User: I have two sequences, a target and a designed 73-residue minibinder. The target is an ABM domain-containing protein from Verrucomicrobiales.
Target: MADHSSVVSIHPYFKIHEGKLDEVKALLPEFVAKVEDEEAALYYNFTLNGDELFCREGYVGAAGALAHVENVGPELDLLFSLVEMTRMEIHGPAEELEKLREPFAALNPTWWNYQCGLTGQGE
Starting binder: MKLSPEAEKLLEELIEEAKKSNFYKAVLKNGPSLEEVLQFMIFTKIRSRRGFTPEQKEAAKEVLEYLKEKLKQ

Predicted starting complex, target first:
């Protein structure tokens, strides 16, 4: 059972290029198929608001977040021909976020330190 | 030169990948240096099941130290 207090979540915001919405929609299930074999992925959900795309994604710790980016490399390559990333947030416990500051620096995210929340059910 | 032949080869491969990928090209356009993007790539590949072989992991550690020294300026 995953410890939700250690969840690292990534919050990418994308603007879809004009005329590309259908191509983006067709690509999203390919991302999901790749994530299905990521042991550290806790949830992974794409949402749309018009021409804006967002992903609600969470991982067991910093290592899970890093592994995900490589795992979906081909899909990211295709996606970035169709969208621009306009904002990225990384949320999680301060200790886990410190592990990510150097690795994720190139993506220039904003950092959101975990304060409190619902922890695992069934404990 | 401070890199072993294995590390030099890995560095060249990572540079080629960074220059060909739409994702890494977009990242490079928005501010970070090539060295910063290469660090990011190494960090993701070390954690990925599809990333590096054990031999590549050793070379990657060497490349990572080299990149850190270049960035400390």
């Amino acid at each position: 059972m995953a410890d939700h207090s250690s969840v690292v979540s990534i919050h990418p915001y994308f603007k879809i290029h004009e005329g590309k919405l259908d191509e983006v929609k067709a690509l999203l299930p390919e991302f999901v198929a790749k994530v299905e074999d990521e042991e550290a992925a806790l949830y992974y959900n794409f949402t749309l608001n018009g021409d804006e795309l967002f992903c609600r994604e969470g991982y067991v710790g910093a290592a899970g977040a890093l592994a995900h980016v490589e795992n979906v490399g081909p899909e990211l390559d295709l996606l970035f021909s169709l969208v621009e990333m306009t904002r990225m947030e990384i949320h999680g416990p301060a200790e886990e976020l410190e592990k990510l500051r150097e690795p994720f620096a190139a993506l220039n995210p904003t950092w959101w330190n975990y304060q409190c929340g619902l922890t695992g059910q069934g404990e | 030169m401070k890199l072993s032949p294995e590390a030099e080869k890995l560095l060249e491969e990572l540079i080629e990948e960074a220059k060909k990928s739409n994702f890494y090209k977009a990242v490079l356009k928005n501010g970070p240096s090539l060295e910063e993007v290469l660090q990011f790539m190494i960090f993701t590949k070390i954690r990925s099941r599809r990333g590096f072989t054990p031999e590549q992991k050793e070379a990657a550690k060497e490349v990572l130290e080299y990149l850190k020294e270049k960035l400390k300026q």
Where do they meet?

Expert: The target's site is mostly two helical stretches, Ala63 to Ser81 and Glu102 to Leu107, the second interrupted by a short loop at Pro103 and Phe104. It is largely nonpolar, with acids at Glu70, Asp77 and Glu102. The binder covers it with helices 2 and 3. Its Phe23 and Phe40 pack on nonpolar residues, Asn22 hydrogen-bonds Asp77, and Lys45 forms a salt bridge with Glu70. Everything here, structures and rankings alike, is computed by a model that scores the interface; nothing has been measured.

User: Take V27F/F43L first. Val27 is on the binder's helix 2, Phe43 on helix 3. How does that mutant do?

Expert: It ranks lower than the start, which remains the running best. Val27 packs on the target's Ala106 and Leu107; Phe27 keeps Leu107 but trades Ala106 for Met85. Leu43 still touches Glu102 and Pro103, as Phe43 did, while the neighbouring Gln39 loses its hydrogen bond to Glu102. The larger ring at 27 may fit less well, but the two edits aren't separated.

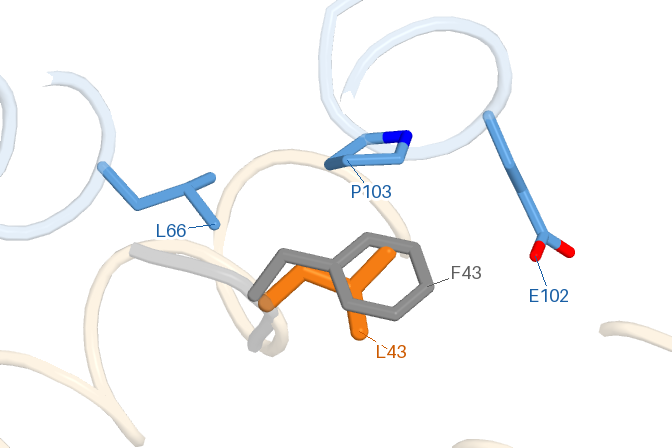
The edit F43L, old side chain gray and new one orange, near the target's Leu66, Glu102 and Pro103 in blue. In every panel, a dashed line is a polar contact in that particular model; the text follows the consensus of the predictions, so the two can differ.

User: What about T44R alone, in the middle of helix 3?

Expert: That mutant ranks far lower, so the running best is unchanged. Thr44 sits against the target's Leu66, Val69 and Glu70. With Arg44 the model no longer places the binder there with confidence, so there are no new contacts to read. Arg's opposite charge might have suited Glu70; perhaps its bulk is too much for a spot that holds a small Thr.

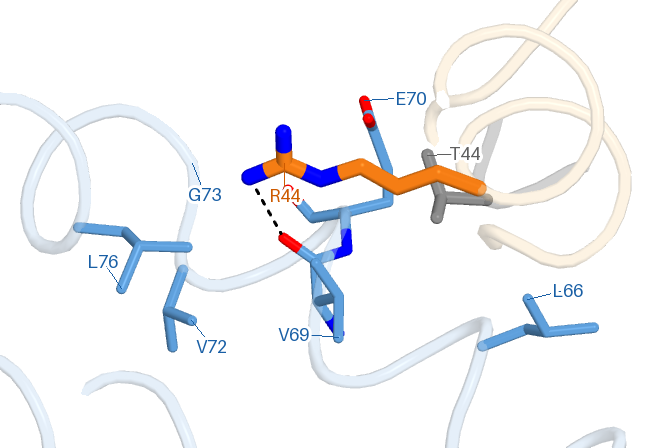
The edit T44R beside the target's Leu66, Val69, Glu70 and Leu76.

User: And T44H/R49G, where the second edit is in the loop after helix 3?

Expert: This mutant is predicted to bind far more weakly, and the running best stays. Thr44 has the contacts just described, and Arg49's side chain hydrogen-bonds the backbone of the target's Asp37. Gly has no side chain to make that bond, and His is bulkier than Thr. Either could hurt; the model gives no dependable pose to decide between them.

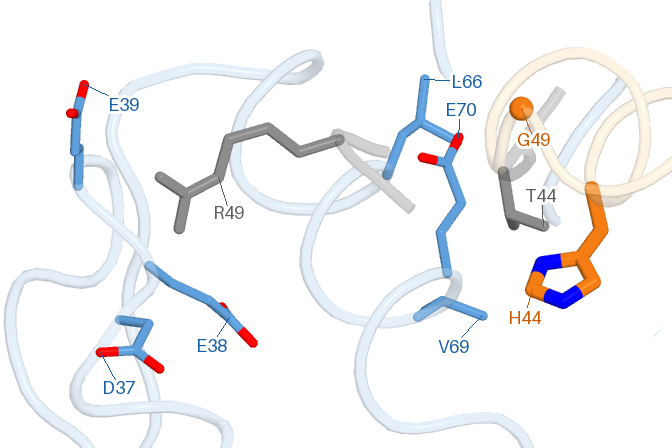
The edits T44H and R49G, with the target's Asp37, Leu66, Val69 and Glu70.

User: Next is F40D, a single edit on helix 3. Does an acid work there?

Expert: It ranks far lower, and the running best keeps Phe40. That ring packs on the target's Val69, Phe104 and Leu107, all nonpolar. Asp would bring a negative charge to that greasy patch, a likely reason the predicted interface is no longer confident.

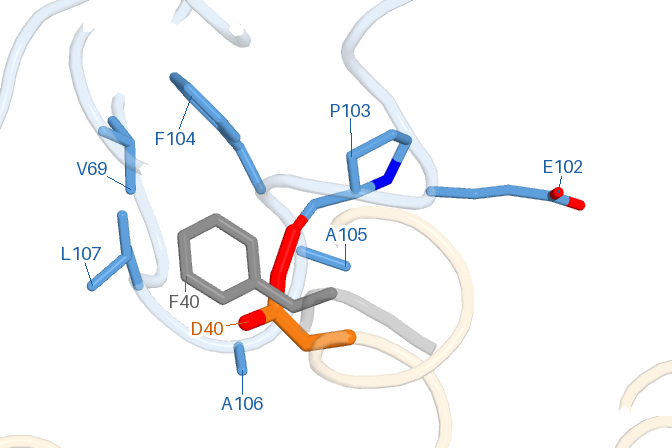
The edit F40D facing the target's Val69, Phe104 and Leu107.

User: Now N22P/F43Y. Asn22 opens helix 2 and has several hydrogen bonds to lose. What happens?

Expert: This mutant ranks far higher and becomes the running best, so Pro22 and Tyr43 carry forward. Pro22 gives up Asn22's hydrogen bonds to the target's Asp77 but still packs on Asp77 and Phe80. Next to it, Ser21 and the backbone of Phe23 now hydrogen-bond Asp77. Tyr43 keeps Phe43's packing on Glu102 and Pro103 and adds a hydrogen bond to Glu102. Tyr's hydroxyl plausibly helps beside that acid, but the gain belongs to the pair.

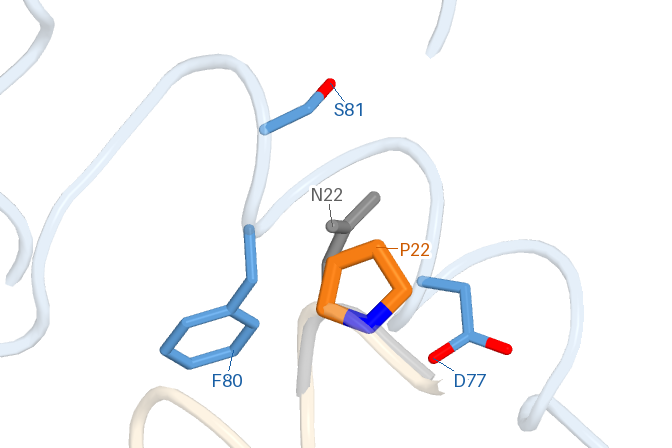
The edit N22P at the target's Asp77, Phe80 and Ser81.

User: On that background, try Y24K/K45R, one edit on helix 2 and one on helix 3.

Expert: The mutant ranks lower, so Tyr24 and Lys45 stay in the running best. Arg45 keeps both the packing and the salt bridge with the target's Glu70. Tyr24 has only a slight contact with Glu70, and Lys24 has no lasting one. Elsewhere, Val27 loses Leu107 while Phe23 gains it. These contacts don't explain the drop.

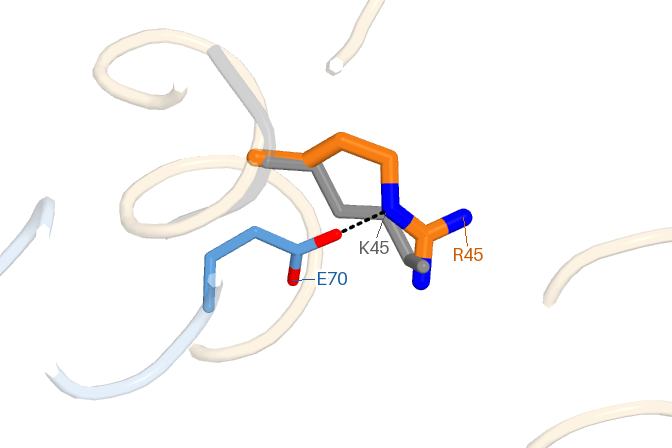
The edit K45R next to the target's Glu70.

User: How about F40Y/R50Q? The first keeps an aromatic ring; the second is in the loop after helix 3.

Expert: It is predicted to bind far more weakly, and the running best is unchanged. Tyr40 would put a polar hydroxyl where Phe40 meets Val69, Phe104 and Leu107, which may be costly. Arg50 lies near the target's Lys34, a like charge that Gln would remove. The model has no confident interface for this mutant, so the edits' shares are unknown.

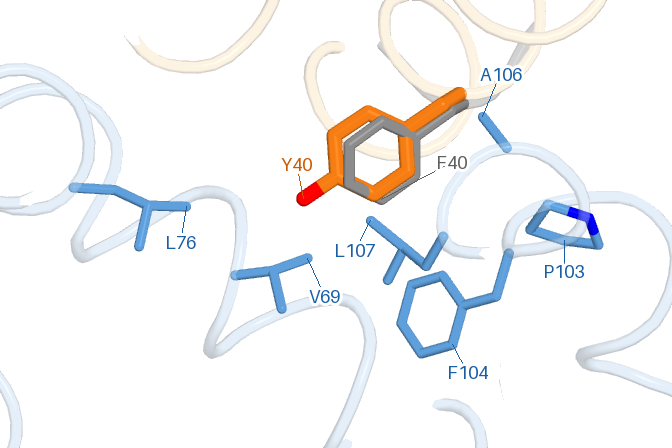
The edit F40Y near the target's Val69, Phe104 and Leu107.

User: Then V27M/Y43W, a longer side chain on helix 2 and a larger ring on helix 3?

Expert: That mutant ranks lower; Val27 and Tyr43 remain. Met27 keeps the contacts with the target's Ala106 and Leu107. Trp43 keeps the hydrogen bond to Glu102 and the packing on Pro103 but no longer packs on Glu102. Nearby, Lys45 loses packing on Glu70, and Arg47 on Ala67. The added bulk may disturb the fit, though which edit matters more is open.

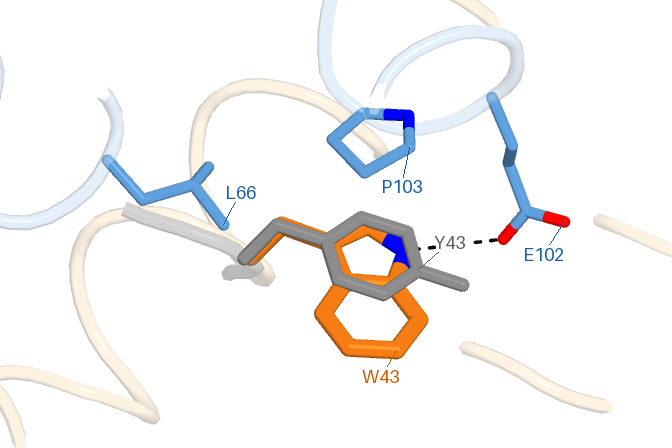
The edit Y43W beside the target's Leu66, Glu102 and Pro103.

User: R47A is next, alone, near the end of helix 3. It removes most of a long side chain.

Expert: It ranks higher and is the new running best, now with Ala47. Arg47 packs on the target's Ala63, Leu66 and Ala67; Ala47 keeps Leu66 and Ala67. Since this is a single edit, the gain is its own. A small, uncharged side chain probably suits this nonpolar patch better than a long charged one.

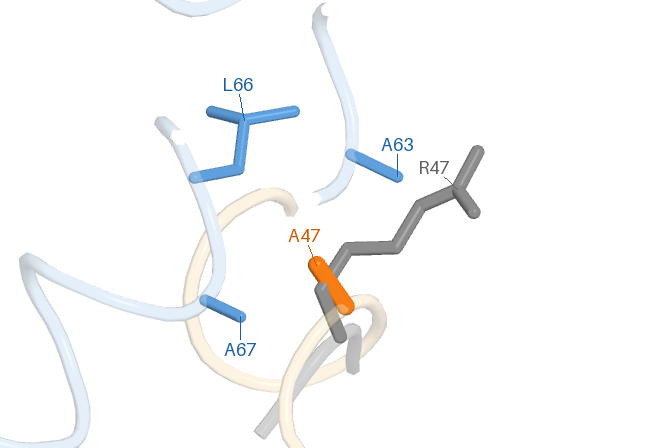
The edit R47A against the target's Ala63, Leu66 and Ala67.

User: Would filling that space help? Consider A47W/R50Y.

Expert: The mutant ranks lower, and the running best keeps Ala47 and Arg50. Trp47 does touch Ala63 as well as Leu66 and Ala67, while Tyr50 packs on the target's Asn71 in place of Arg50's hydrogen bond to it. Phe23 loses its packing on Asp77, and Glu36 its packing on Ala106. Trp's size may force a poorer fit, but R50Y could share the blame.

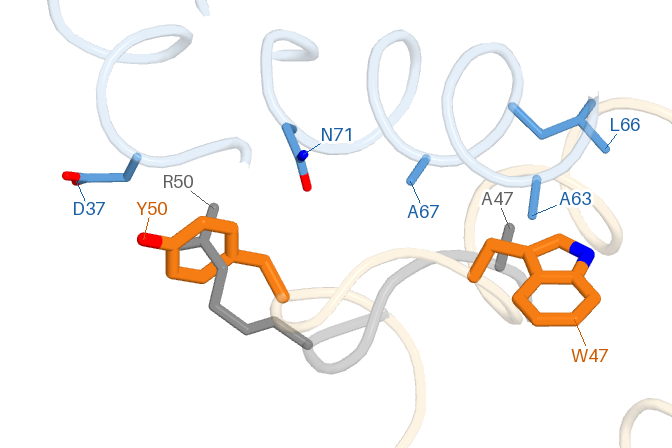
The edits A47W and R50Y, with the target's Ala63, Leu66, Ala67 and Asn71.

User: What about two loop edits, P32I/S48N?

Expert: They are predicted to bind more weakly together, so the running best stands. Ile32 still packs on the target's Ala106, as Pro32 does. Asn48 keeps Ser48's packing on Glu70, adds Ala67, and its side chain hydrogen-bonds Ala67's backbone. Against that, Phe23 loses Asp77, Val27 loses Leu107 and Glu36 loses Ala106. Whether those losses outweigh the gains, the contacts can't say.

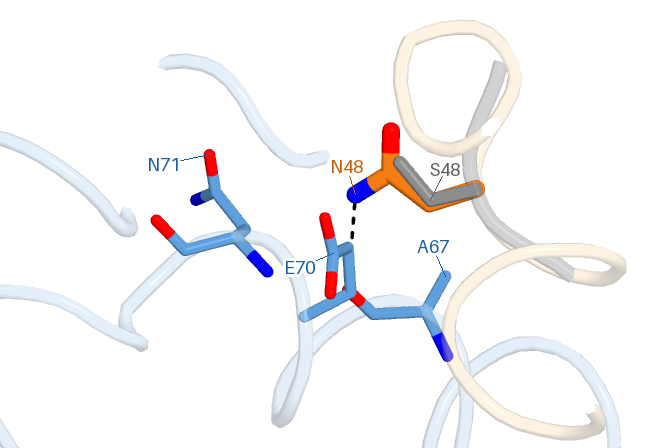
The edit S48N at the target's Ala67, Glu70 and Asn71.

User: Now F23I/Y43W, which takes the ring off helix 2 and enlarges the one on helix 3.

Expert: This mutant ranks far lower, and Phe23 and Tyr43 stay. Ile23 still packs on the target's Leu76 and Phe80 and keeps its backbone hydrogen bond to Asp77, but loses the packing on Asp77. Trp43 again drops its packing on Glu102. Ala26 loses Phe80, and Lys68 its salt bridge with Glu102. Ile covers less surface than Phe, a plausible part of the cost.

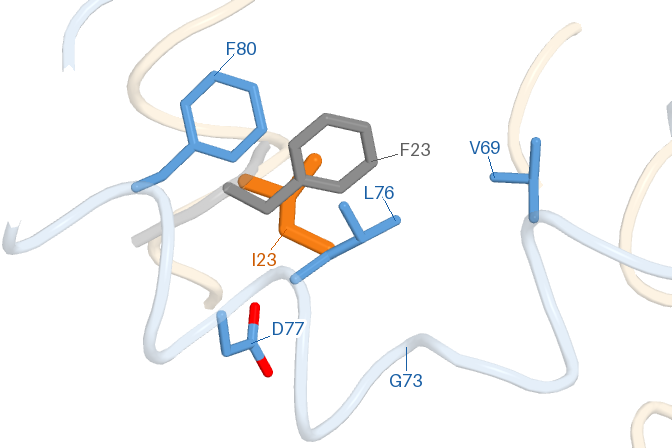
The edit F23I near the target's Leu76, Asp77 and Phe80.

User: T44Q/K45H changes two neighbours on helix 3. How does it fare?

Expert: It ranks far lower, so Thr44 and Lys45 stay in the running best. Gln44 loses the target's Leu66, though its side chain hydrogen-bonds Glu70's backbone. His45 loses Lys45's salt bridge and nearly all contact with Glu70. His is mostly uncharged near neutral pH, so it is a weaker partner for an acid; the larger Gln44 may contribute too.

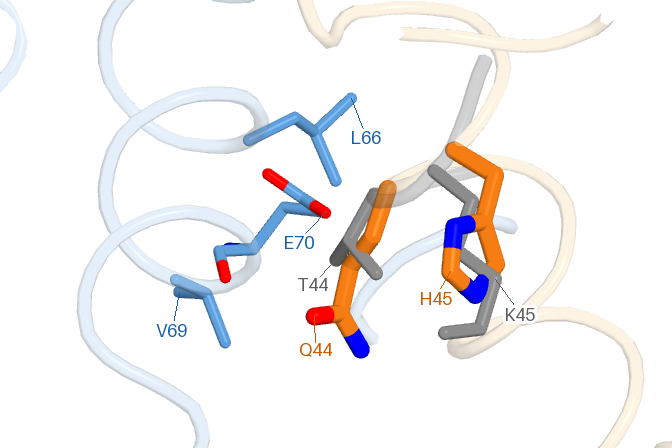
The edits T44Q and K45H around the target's Leu66, Val69 and Glu70.

User: And E36I/K68Y, at the start of helix 3 and on helix 4?

Expert: The ranking is about the same, and the running best is kept. Ile36 packs on the target's Ala105 as well as Ala106, where Glu36 reaches only Ala106. Tyr68 loses Lys68's packing and salt bridge with Glu102. A nonpolar gain may offset a lost charge pair, but the two effects can't be told apart.

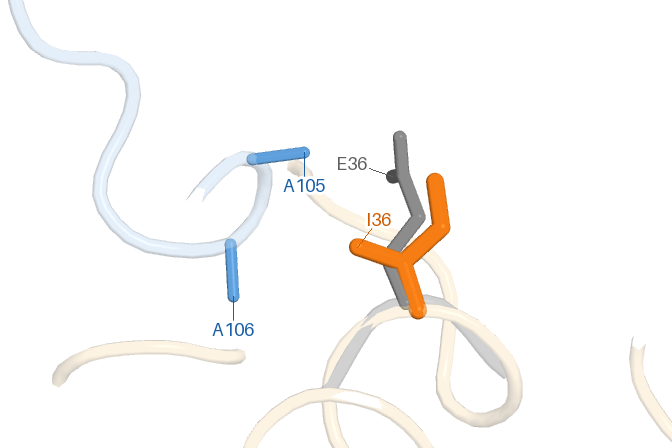
The edit E36I beside the target's Ala105 and Ala106.

User: Try Q39K/F40M, adjacent positions on helix 3.

Expert: It comes out level with the running best, which isn't replaced. Lys39 swaps Gln39's hydrogen bond to the target's Glu102 for a salt bridge. Met40 gives up Val69 but keeps Phe104 and Leu107, adding Pro103 and Ala106. Met is nonpolar like Phe, which may be why the change is tolerated.

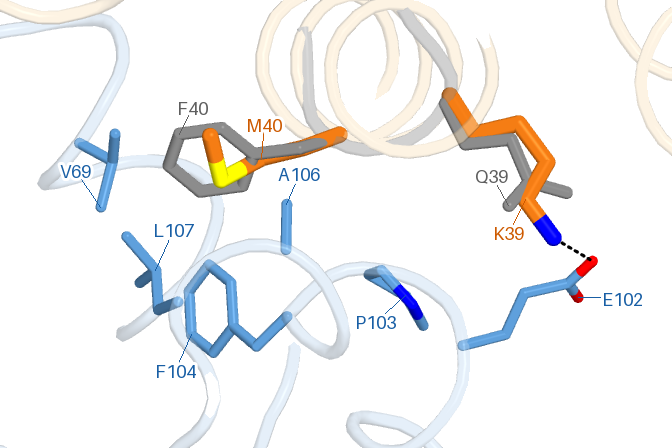
The edits Q39K and F40M, with the target's Glu102, Phe104, Ala106 and Leu107.

User: What does P32A/F40L do, one edit in the loop before helix 3 and one on the helix?

Expert: It ranks higher and becomes the running best. Ala32 still packs on the target's Ala106. Leu40 drops Val69, keeps Phe104 and Leu107, and gains Ala106. Phe23 also picks up Leu107, and Thr44 Glu70, while Val27 loses Leu107. Leu stays nonpolar in a smaller shape, which may suit the patch, but the pair shares the credit.

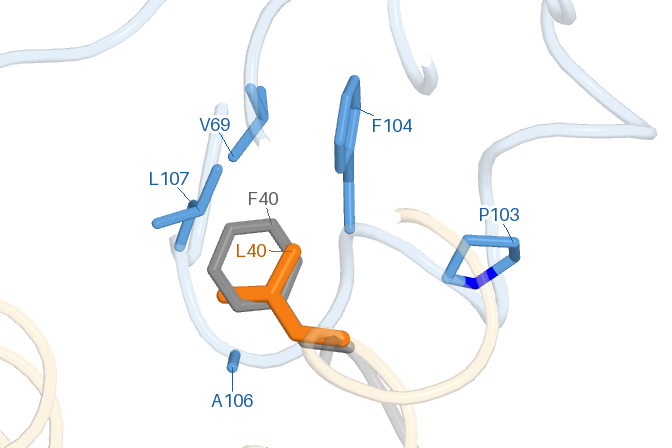
The edit F40L near the target's Val69, Phe104, Ala106 and Leu107.

User: So which design is best overall?

Expert: That last mutant, carrying Pro22, Ala32, Leu40, Tyr43 and Ala47. It ranks far higher than the start, with a confident predicted interface.
Best design: MKLSPEAEKLLEELIEEAKKSPFYKAVLKNGASLEEVLQLMIYTKIASRRGFTPEQKEAAKEVLEYLKEKLKQ

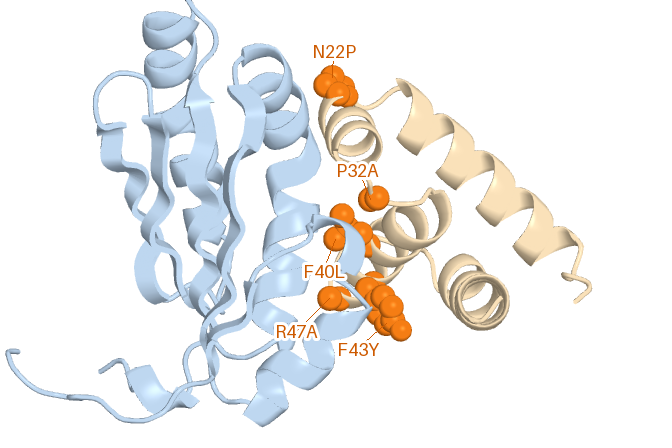
The whole complex, target pale blue and binder pale orange, with the side chains that differ from the start as orange spheres.

User: What does this target want from a binder?

Expert: The predictions favor a nonpolar side chain at 40, against Phe104 and Leu107: Leu or Met serves, while Asp fares badly and Tyr did so alongside another edit. At 47, they favor something small and uncharged against Leu66 and Ala67; Ala beats Arg, and Trp looks too big, with the doubt of a paired edit. Thr44 is best left alone, since Arg, His and Gln all rank far lower, though only Arg was tried by itself.

Near the acids, keep matching partners: Lys45 for Glu70, and Tyr43 for Glu102, where Leu and Trp came in losing pairs. Pro22 arrived with Tyr43, so its own worth is unproven. Phe23 and Val27 appear worth keeping, on paired evidence only. Avoid charge against the nonpolar patch and bulk where a small residue fits, and don't count contacts as proof: several mutants gained some and still ranked lower.